Minibinder variants against a predicted DNA-binding protein from Halarsenatibacteraceae

The target is a predicted DNA-binding protein with a PD1-like DNA-binding motif, from Halarsenatibacteraceae.

Target sequence: MEYTQVERGRIYALRLEEGDELPETIEELAKMENISSALVLFLGGAEKGSQVVAGPESIEDSKIEPEVKKLPEISEAAGFGTIFPDEDDEPVLHLHAAFGHGEETITGCTRRGVPIWLTGEVIIMELLNHSASRQPDEESGFDLLNIH

Starting minibinder, the first template: DEEEDELRDRAVIRPVKRMAFKAAREARELIENGQIELVDELVQEFLSRARDLIENHAKDPEKVMKIFSRVVDFLYSFIERLLAEQ

Computed backbone of the complex, before any changes:
Amino acid sequence: MEYTQVERGRIYALRLEEGDELPETIEELAKMENISSALVLFLGGAEKGSQVVAGPESIEDSKIEPEVKKLPEISEAAGFGTIFPDEDDEPVLHLHAAFGHGEETITGCTRRGVPIWLTGEVIIMELLNHSASRQPDEESGFDLLNIH
Amino acid sequence: DEEEDELRDRAVIRPVKRMAFKAAREARELIENGQIELVDELVQEFLSRARDLIENHAKDPEKVMKIFSRVVDFLYSFIERLLAEQ
């Protein structure tokens, strides 16, 4: 386990609308506002065909291969994530959400793109005074959070 | 056809929003460097290019122009805040 103390920065409330999408719109706002790290909360509608990256198909797999699902219907979504800079100091949002329609729910990462249906509400809480970043990890093949 | 028109309009809205975010970042840089006099020209260039894109490609211009109007309000509000923080 690695950890560091952070300080609260600015807090933003924003409304997403048609033409916005996760994670791109939030990452672009972060660049615009010079936000390098943040907690992000999201509530909203997700368009049919949004790509959700789910967990691996097997519980104990020697090779991790995530499943990508497309939302079959317009869905209600709630989730949260974190922004940390990558190796190029670009803000990267990792946001996971639950997407519900009827009695069905699909949960996963939004990194492949989730267009907003109708509206979304987002709270962004900036995190300050840390050196945490996402770095490529050779062993896992993922970009992992590195805390100094 | 409505689905095709919707896809075409989304293909217009997305680059317009990207252009606005870019203009916002460039406006911040100009203001922070004391080049406030260049901000108006930057914004006018964005407006001209975005309007051309909408006029040439949007299938439902009334809908796209409502979104564009909110994008413009977003950009000016951001610039006004930066100027007030001088």
């Amino acid at each position: 386990m690695e950890y560091t103390q952070v300080e609260r920065g600015r807090i933003y409330a924003l409304r997403l609308e048609e033409g916005d999408e996760l994670p791109e719109t939030i990452e672009e706002l972060a660049k615009m506002e010079n936000i390098s790290s943040a907690l992000v909360l999201f509530l909203g509608g997700a368009e049919k065909g949004s790509q959700v990256v789910a967990g691996p198909e097997s519980i104990e797999d020697s090779k991790i291969e995530p499943e990508v699902k497309k939302l079959p219907e317009i869905s209600e979504a709630a989730g949260f994530g974190t922004i940390f800079p990558d190796e190029d100091d670009e803000p990267v949002l990792h946001l996971h959400a639950a997407f519900g329609h009827g009695e069905e729910t699909i949960t996963g990462c939004t990194r492949r793109g989730v267009p907003i249906w109708l509206t979304g509400e987002v709270i962004i809480m900036e995190l300050l005074n840390h050196s945490a970043s996402r770095q490529p990890d050779e062993e896992s093949g993922f970009d992992l959070l590195n805390i100094h | 056809d409505e689905e095709e028109d919707e896809l075409r309009d989304r293909a217009v809205i997305r680059p317009v929003k990207r252009m606005a975010f870019k203009a916002a970042r460039e406006a911040r840089e100009l203001i922070e460097n004391g080049q406030i006099e260049l901000v108006d020209e930057l914004v006018q260039e964005f407006l001209s290019r975005a309007r051309d894109l909408i006029e040439n490609h949007a299938k439902d211009p009334e809908k796209v122009m409502k979104i564009f109007s909110r994008v413009v309000d977003f950009l000016y509000s951001f610039i006004e805040r930066l100027l007030a923080e001088q």

The structures and the outcomes described here are all computed; no experiment has tested any of them.

1. The first variant carries two replacements in helix 1 of the binder, proline 15 to isoleucine and lysine 22 to arginine. Neither Pro15 nor Lys22 makes a steady contact with the target. The pair is predicted to improve binding, and it becomes the template. Ile15 and Arg22 make no steady contact either, so the interface does not explain the gain. One possibility is that isoleucine suits a helix better than proline, which tends to disrupt one, but the two replacements are not separated here.

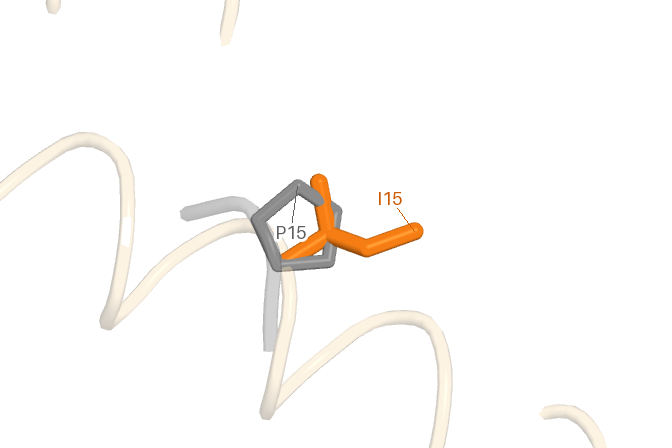
Proline 15 to isoleucine, with the old side chain in gray and the new one in orange; no target residue (blue) is close enough to be drawn. Dashes in these pictures mark polar contacts in a single prediction; the text counts only contacts that most of the models share.

2. Next come arginine 25 to histidine in helix 1 and phenylalanine 78 to leucine in helix 3. In the template, Arg25 forms a salt bridge with the target's Glu28 and lies against its Lys31, while Phe78 rests on the target's Met32 and Glu33. This variant scores far below the template, which stays as it was. The model no longer places the complex with confidence, so no new contacts can be read. Histidine is a weaker partner for an acid than arginine, and leucine lacks the aromatic ring, but the loss cannot be assigned to either.

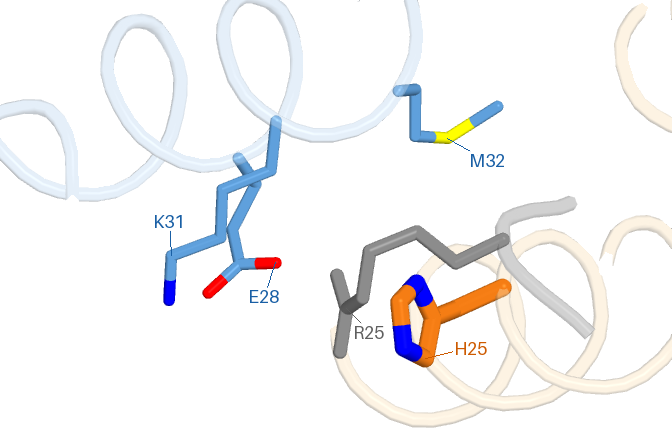
Arginine 25 to histidine, with the target's Glu28, Lys31 and Met32.

3. Two helix 3 residues change together: arginine 70 to valine and phenylalanine 78 to tyrosine. Arg70 forms a salt bridge with the target's Glu17, and Phe78 covers the target's Met32 and Glu33. The variant is predicted to bind much worse, and the template is kept. Val70 has no steady contact. Tyr78 still lies on Met32 and its side chain hydrogen-bonds to that residue's backbone, but its packing on Glu33 is gone. Elsewhere, the binder's Lys17 loses its salt bridge with Glu17 and its Phe21 loses the target's Leu29. Valine cannot answer the charge of Glu17, which probably contributes, though the share due to tyrosine is unknown.

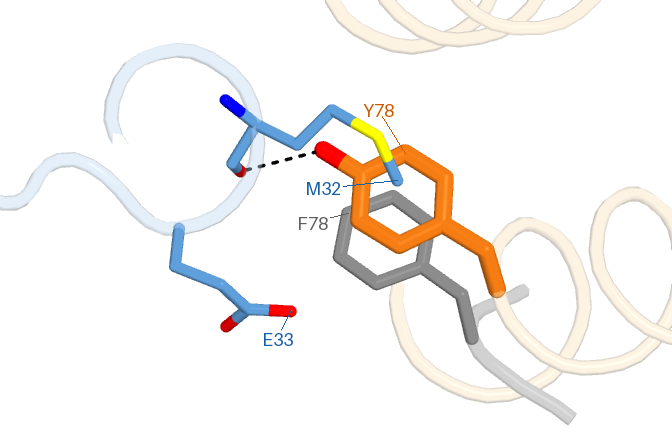
Phenylalanine 78 to tyrosine, with the target's Met32 and Glu33.

4. Here arginine 25, in helix 1, becomes valine on its own. The arginine pairs with the target's Glu28 and packs against its Lys31. The variant scores about level with the template, which is left unchanged. Val25 gives up the salt bridge but keeps the packing on Lys31 and adds Met32. A plausible reading is that greasy contact with Met32 makes up for the lost charge pair.

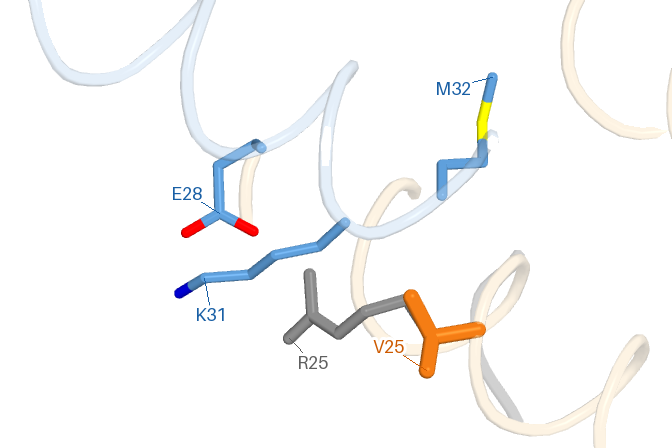
Arginine 25 to valine, with the target's Glu28, Lys31 and Met32.

5. In helix 3, arginine 70 to asparagine is the only replacement. As before, the arginine's contact is a salt bridge with the target's Glu17. The variant is predicted to weaken binding, and the template stands. Asn70 makes no steady contact with the target. It is shorter than arginine and uncharged, so it likely leaves Glu17 without its partner.

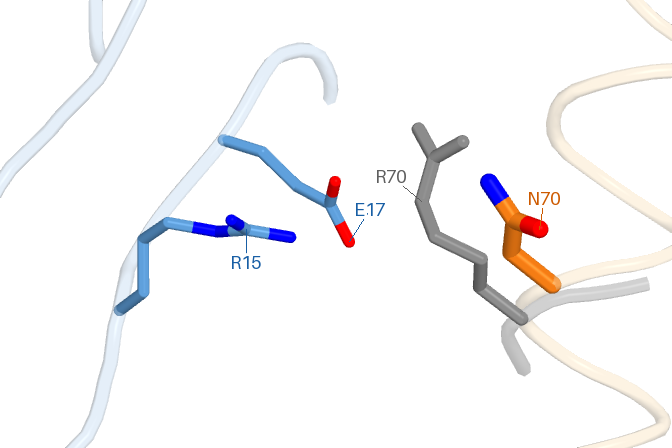
Arginine 70 to asparagine, with the target's Arg15 and Glu17.

6. Arginine 18 to lysine, in helix 1, swaps one positive side chain for another. Arg18 forms a salt bridge with the target's Glu24. In silico the variant performs much like the template, which is not replaced. Lys18 keeps the salt bridge and also packs against Glu24. The preserved positive charge probably accounts for the small effect.

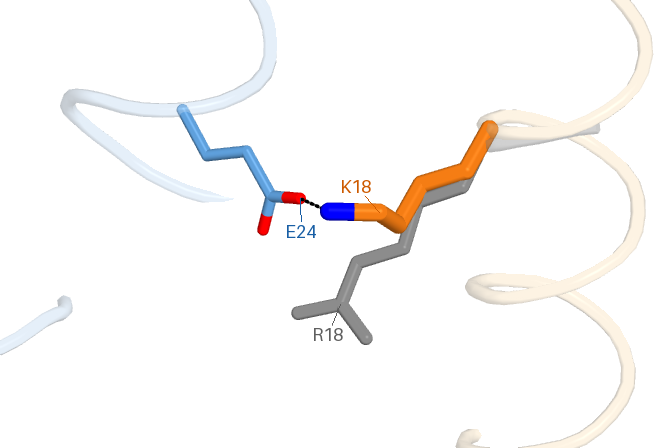
Arginine 18 to lysine, with the target's Glu24.

7. Two arginines of helix 1 become leucine, at positions 10 and 28. Arg10 packs against the target's Glu47 and forms a salt bridge with it. The side chain of Arg28 hydrogen-bonds to the backbone of the target's Lys31 and Met32, and also to Asn34. The double variant underperforms the template by a wide margin and is dropped. Its predicted pose is too uncertain to yield contacts. Leucine can supply neither a salt bridge nor a side-chain hydrogen bond, which fits the loss, but the two positions cannot be told apart.

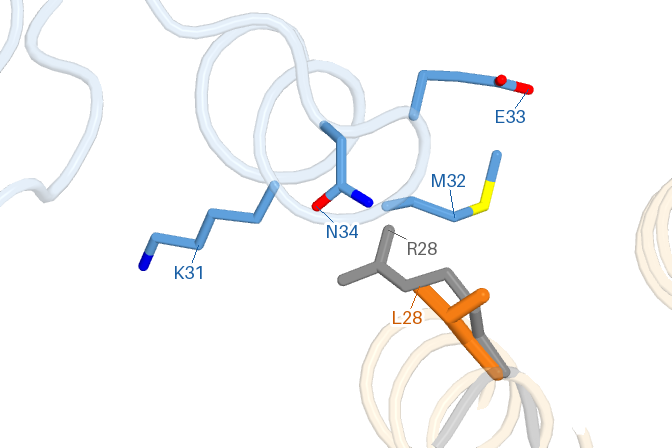
Arginine 28 to leucine, with the variant laid onto the earlier design's pose and the target's Lys31, Met32, Glu33 and Asn34 shown.

8. Lysine 63 to glutamine changes a helix 3 residue that forms a salt bridge with the target's Glu18. The variant is predicted to impair binding, so Lys63 remains in the template. Gln63 has no steady contact with the target. Glutamine is polar but uncharged, and the missing attraction to Glu18 is the likely cause.

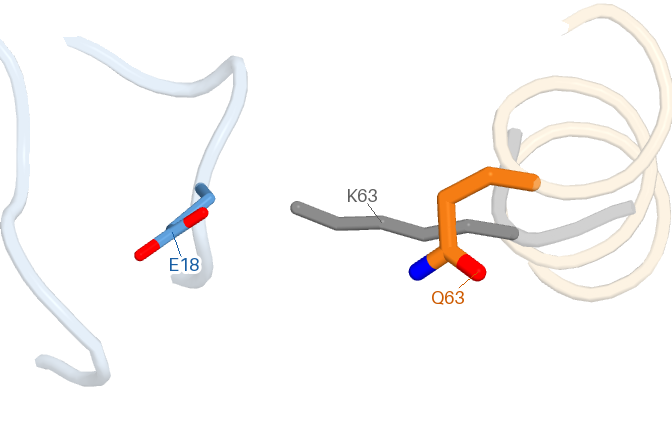
Lysine 63 to glutamine, with the target's Glu18.

9. This variant joins isoleucine 13 to glutamine and arginine 14 to lysine, neighbors in helix 1. Ile13 packs on the target's Glu18 and Gly19, and Arg14 forms salt bridges with Glu21 and Glu24. Together the replacements score below the template, which is retained. Gln13 has only marginal contact with Glu18 and Gly19, and Lys14 holds Glu21 but not Glu24. Poorer packing and a lost charge pair may both matter, in proportions the variant does not reveal.

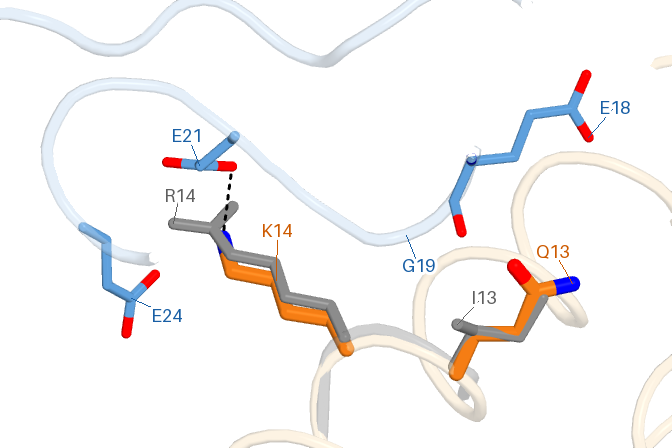
Isoleucine 13 to glutamine and arginine 14 to lysine, with the target's Glu18, Gly19, Glu21 and Glu24.

10. Alanine 24 to phenylalanine puts a large aromatic ring in helix 1 where a small side chain rests on the target's Met32. The variant is predicted to bind worse, and the template keeps its alanine. Phe24 still packs on Met32, but the binder's Phe21 loses Leu29, and its Arg28 loses the hydrogen bonds to the Lys31 backbone and to Asn34. The added bulk probably disturbs these neighboring contacts.

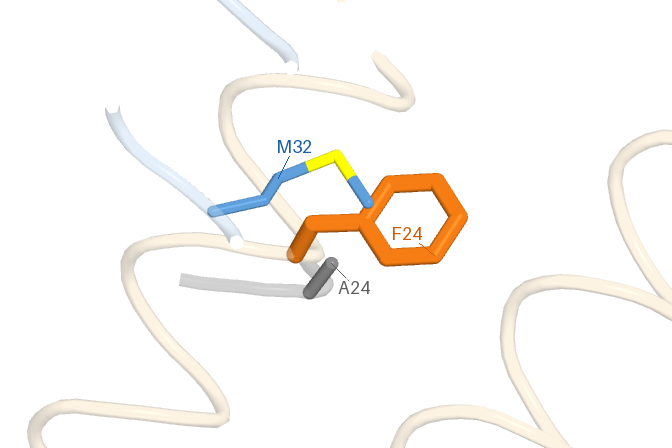
Alanine 24 to phenylalanine, with the target's Met32.

11. Phenylalanine 21 to lysine replaces a helix 1 side chain that packs on the target's Glu28, Leu29 and Met32. The variant falls far below the template in silico and is set aside. No reliable pose emerges, so the fate of the lysine is unclear. A charged side chain is a poor substitute for an aromatic one beside Leu29 and Met32, which likely outweighs any attraction to nearby acids.

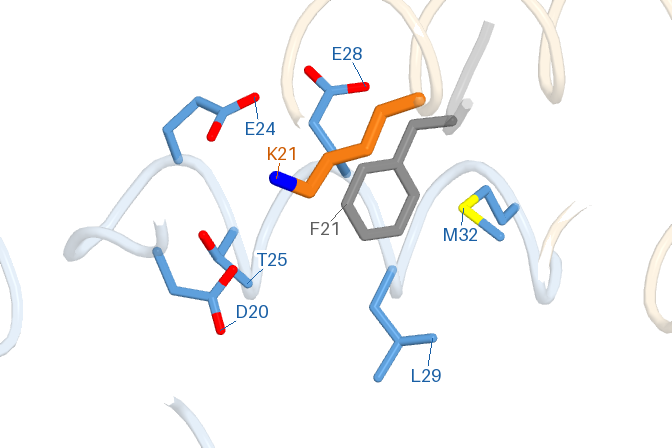
Phenylalanine 21 to lysine, with the target's Asp20, Glu24, Thr25, Glu28, Leu29 and Met32.

12. Phenylalanine 74 to methionine exchanges one hydrophobic side chain for another in helix 3. Phe74 packs on the target's Met32. The variant outperforms the template in silico and takes its place. Met74 makes only slight contact with Met32, less than the phenylalanine did, so the contacts do not explain the gain.

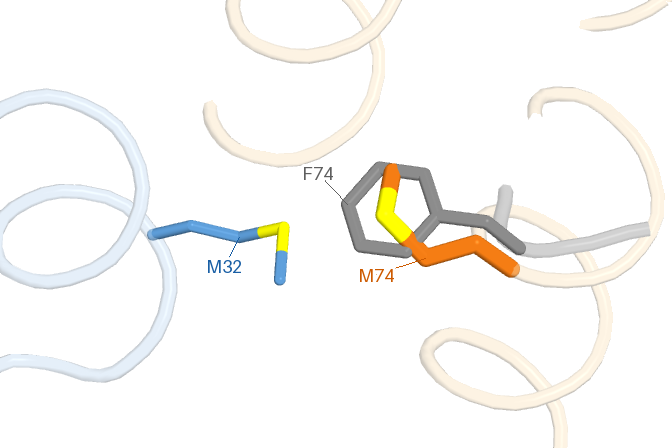
Phenylalanine 74 to methionine, with the target's Met32.

13. Two helix 1 replacements come together: isoleucine 13 to methionine and arginine 25 to valine. Ile13 packs on the target's Glu18 and Gly19; Arg25 pairs with Glu28 and packs on Lys31. The variant is predicted to strengthen binding and becomes the template. Met13 keeps both of its predecessor's contacts, and Val25 packs on Lys31 and Met32. Elsewhere in the binder, Lys17 gains packing on Gly19, Phe21 on Thr25, and Met74 on Met32. More hydrophobic contact around Met32 may help. Valine 25 alone was about neutral in an earlier template, but that does not prove that methionine 13 brings the gain.

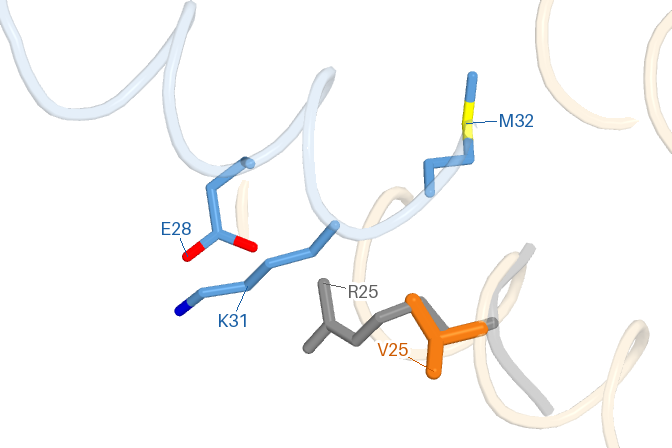
Arginine 25 to valine, with the target's Glu28, Lys31 and Met32.

14. Arginine 18 to tyrosine in helix 1 is combined with arginine 70 to glutamate in helix 3. The arginines form salt bridges with the target's Glu24 and Glu17, respectively. The variant is predicted to bind far worse, and the template is unchanged. The model gives no dependable placement. Glutamate 70 would set a negative charge against Glu17, a likely source of repulsion, while tyrosine removes the charge that faced Glu24; their separate effects are not known.

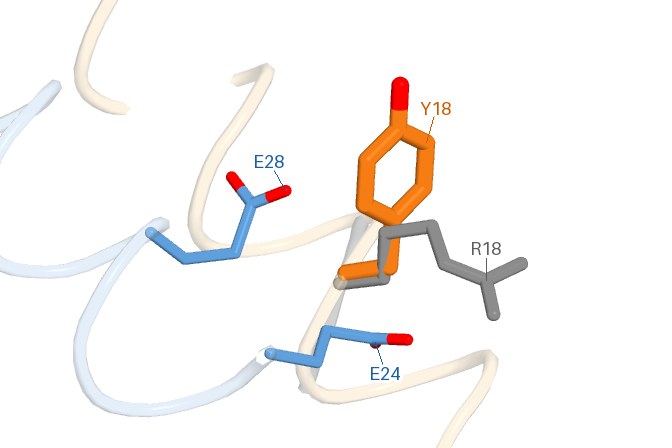
Arginine 18 to tyrosine, with the variant laid onto the earlier design's pose and the target's Glu24 and Glu28 shown.

15. Arginine 70 to glutamine is made alone in helix 3, again at the salt bridge with the target's Glu17. The variant scores far below the template, which keeps the arginine. Gln70 only grazes Glu17, and the binder's Lys17 loses its packing on Gly19. Glutamine is longer than asparagine but equally uncharged, so the absent positive charge is the probable reason.

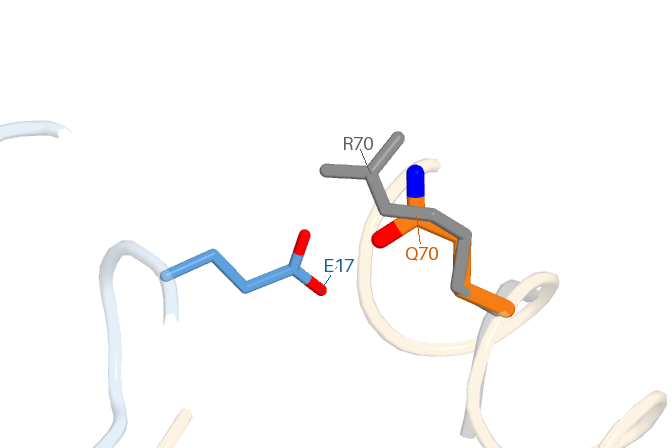
Arginine 70 to glutamine, with the target's Glu17.

16. Alanine 24 to glycine removes the small side chain that packs on the target's Met32 from helix 1. The variant is predicted to bind better than the template and replaces it. Gly24 has little contact with Met32, so the gain does not come from added contact there. Freedom from crowding is one possible reason, in keeping with the poor result for phenylalanine.

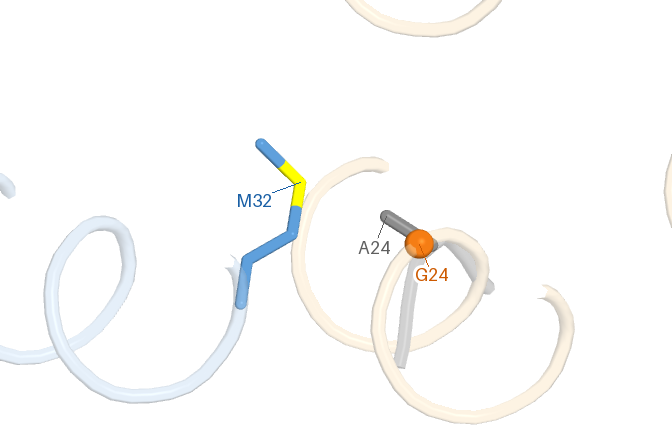
Alanine 24 to glycine, with the target's Met32.

This variant is the best design overall, and it is predicted to bind far better than the starting one. It combines Met13, Ile15, Arg22, Gly24, Val25 and Met74.

Final design: DEEEDELRDRAVMRIVKRMAFRAGVEARELIENGQIELVDELVQEFLSRARDLIENHAKDPEKVMKIFSRVVDMLYSFIERLLAEQ

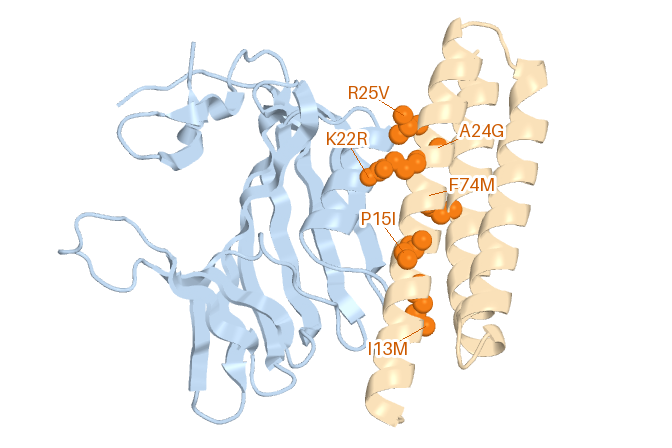
The whole final complex, with the target in pale blue, the binder in pale orange and the side chains that differ from the start as orange spheres.

What the predictions favor is a binder whose positive side chains meet the target's many acids around a hydrophobic center at Met32. Position 70 needs arginine, facing Glu17: asparagine and glutamine both do worse alone, and valine and glutamate appear only in failing pairs. Position 63 favors lysine over glutamine, opposite Glu18. Position 18 accepts arginine or lysine against Glu24, so charge seems to matter more than the exact side chain. Arginines 10, 14 and 28 look worth keeping, though they were changed only alongside other residues. Lys17, which reaches Glu17 and Asp20, and Arg81, which pairs with Glu33, were never varied.

Near Met32, position 21 wants an aromatic, hydrophobic side chain and not lysine. Position 74 favors methionine over phenylalanine, and position 25 tolerates valine in place of arginine. Position 24 should stay small, with glycine ahead of alanine and phenylalanine behind both. Phenylalanine 78 is a sensible choice, but its replacements were never tested alone. At position 13, a hydrophobic residue is the safer option, with methionine part of a better pair and glutamine part of a worse one. The main things to avoid are neutral or negative side chains facing Glu17, loss of charge opposite Glu18, and bulk at position 24.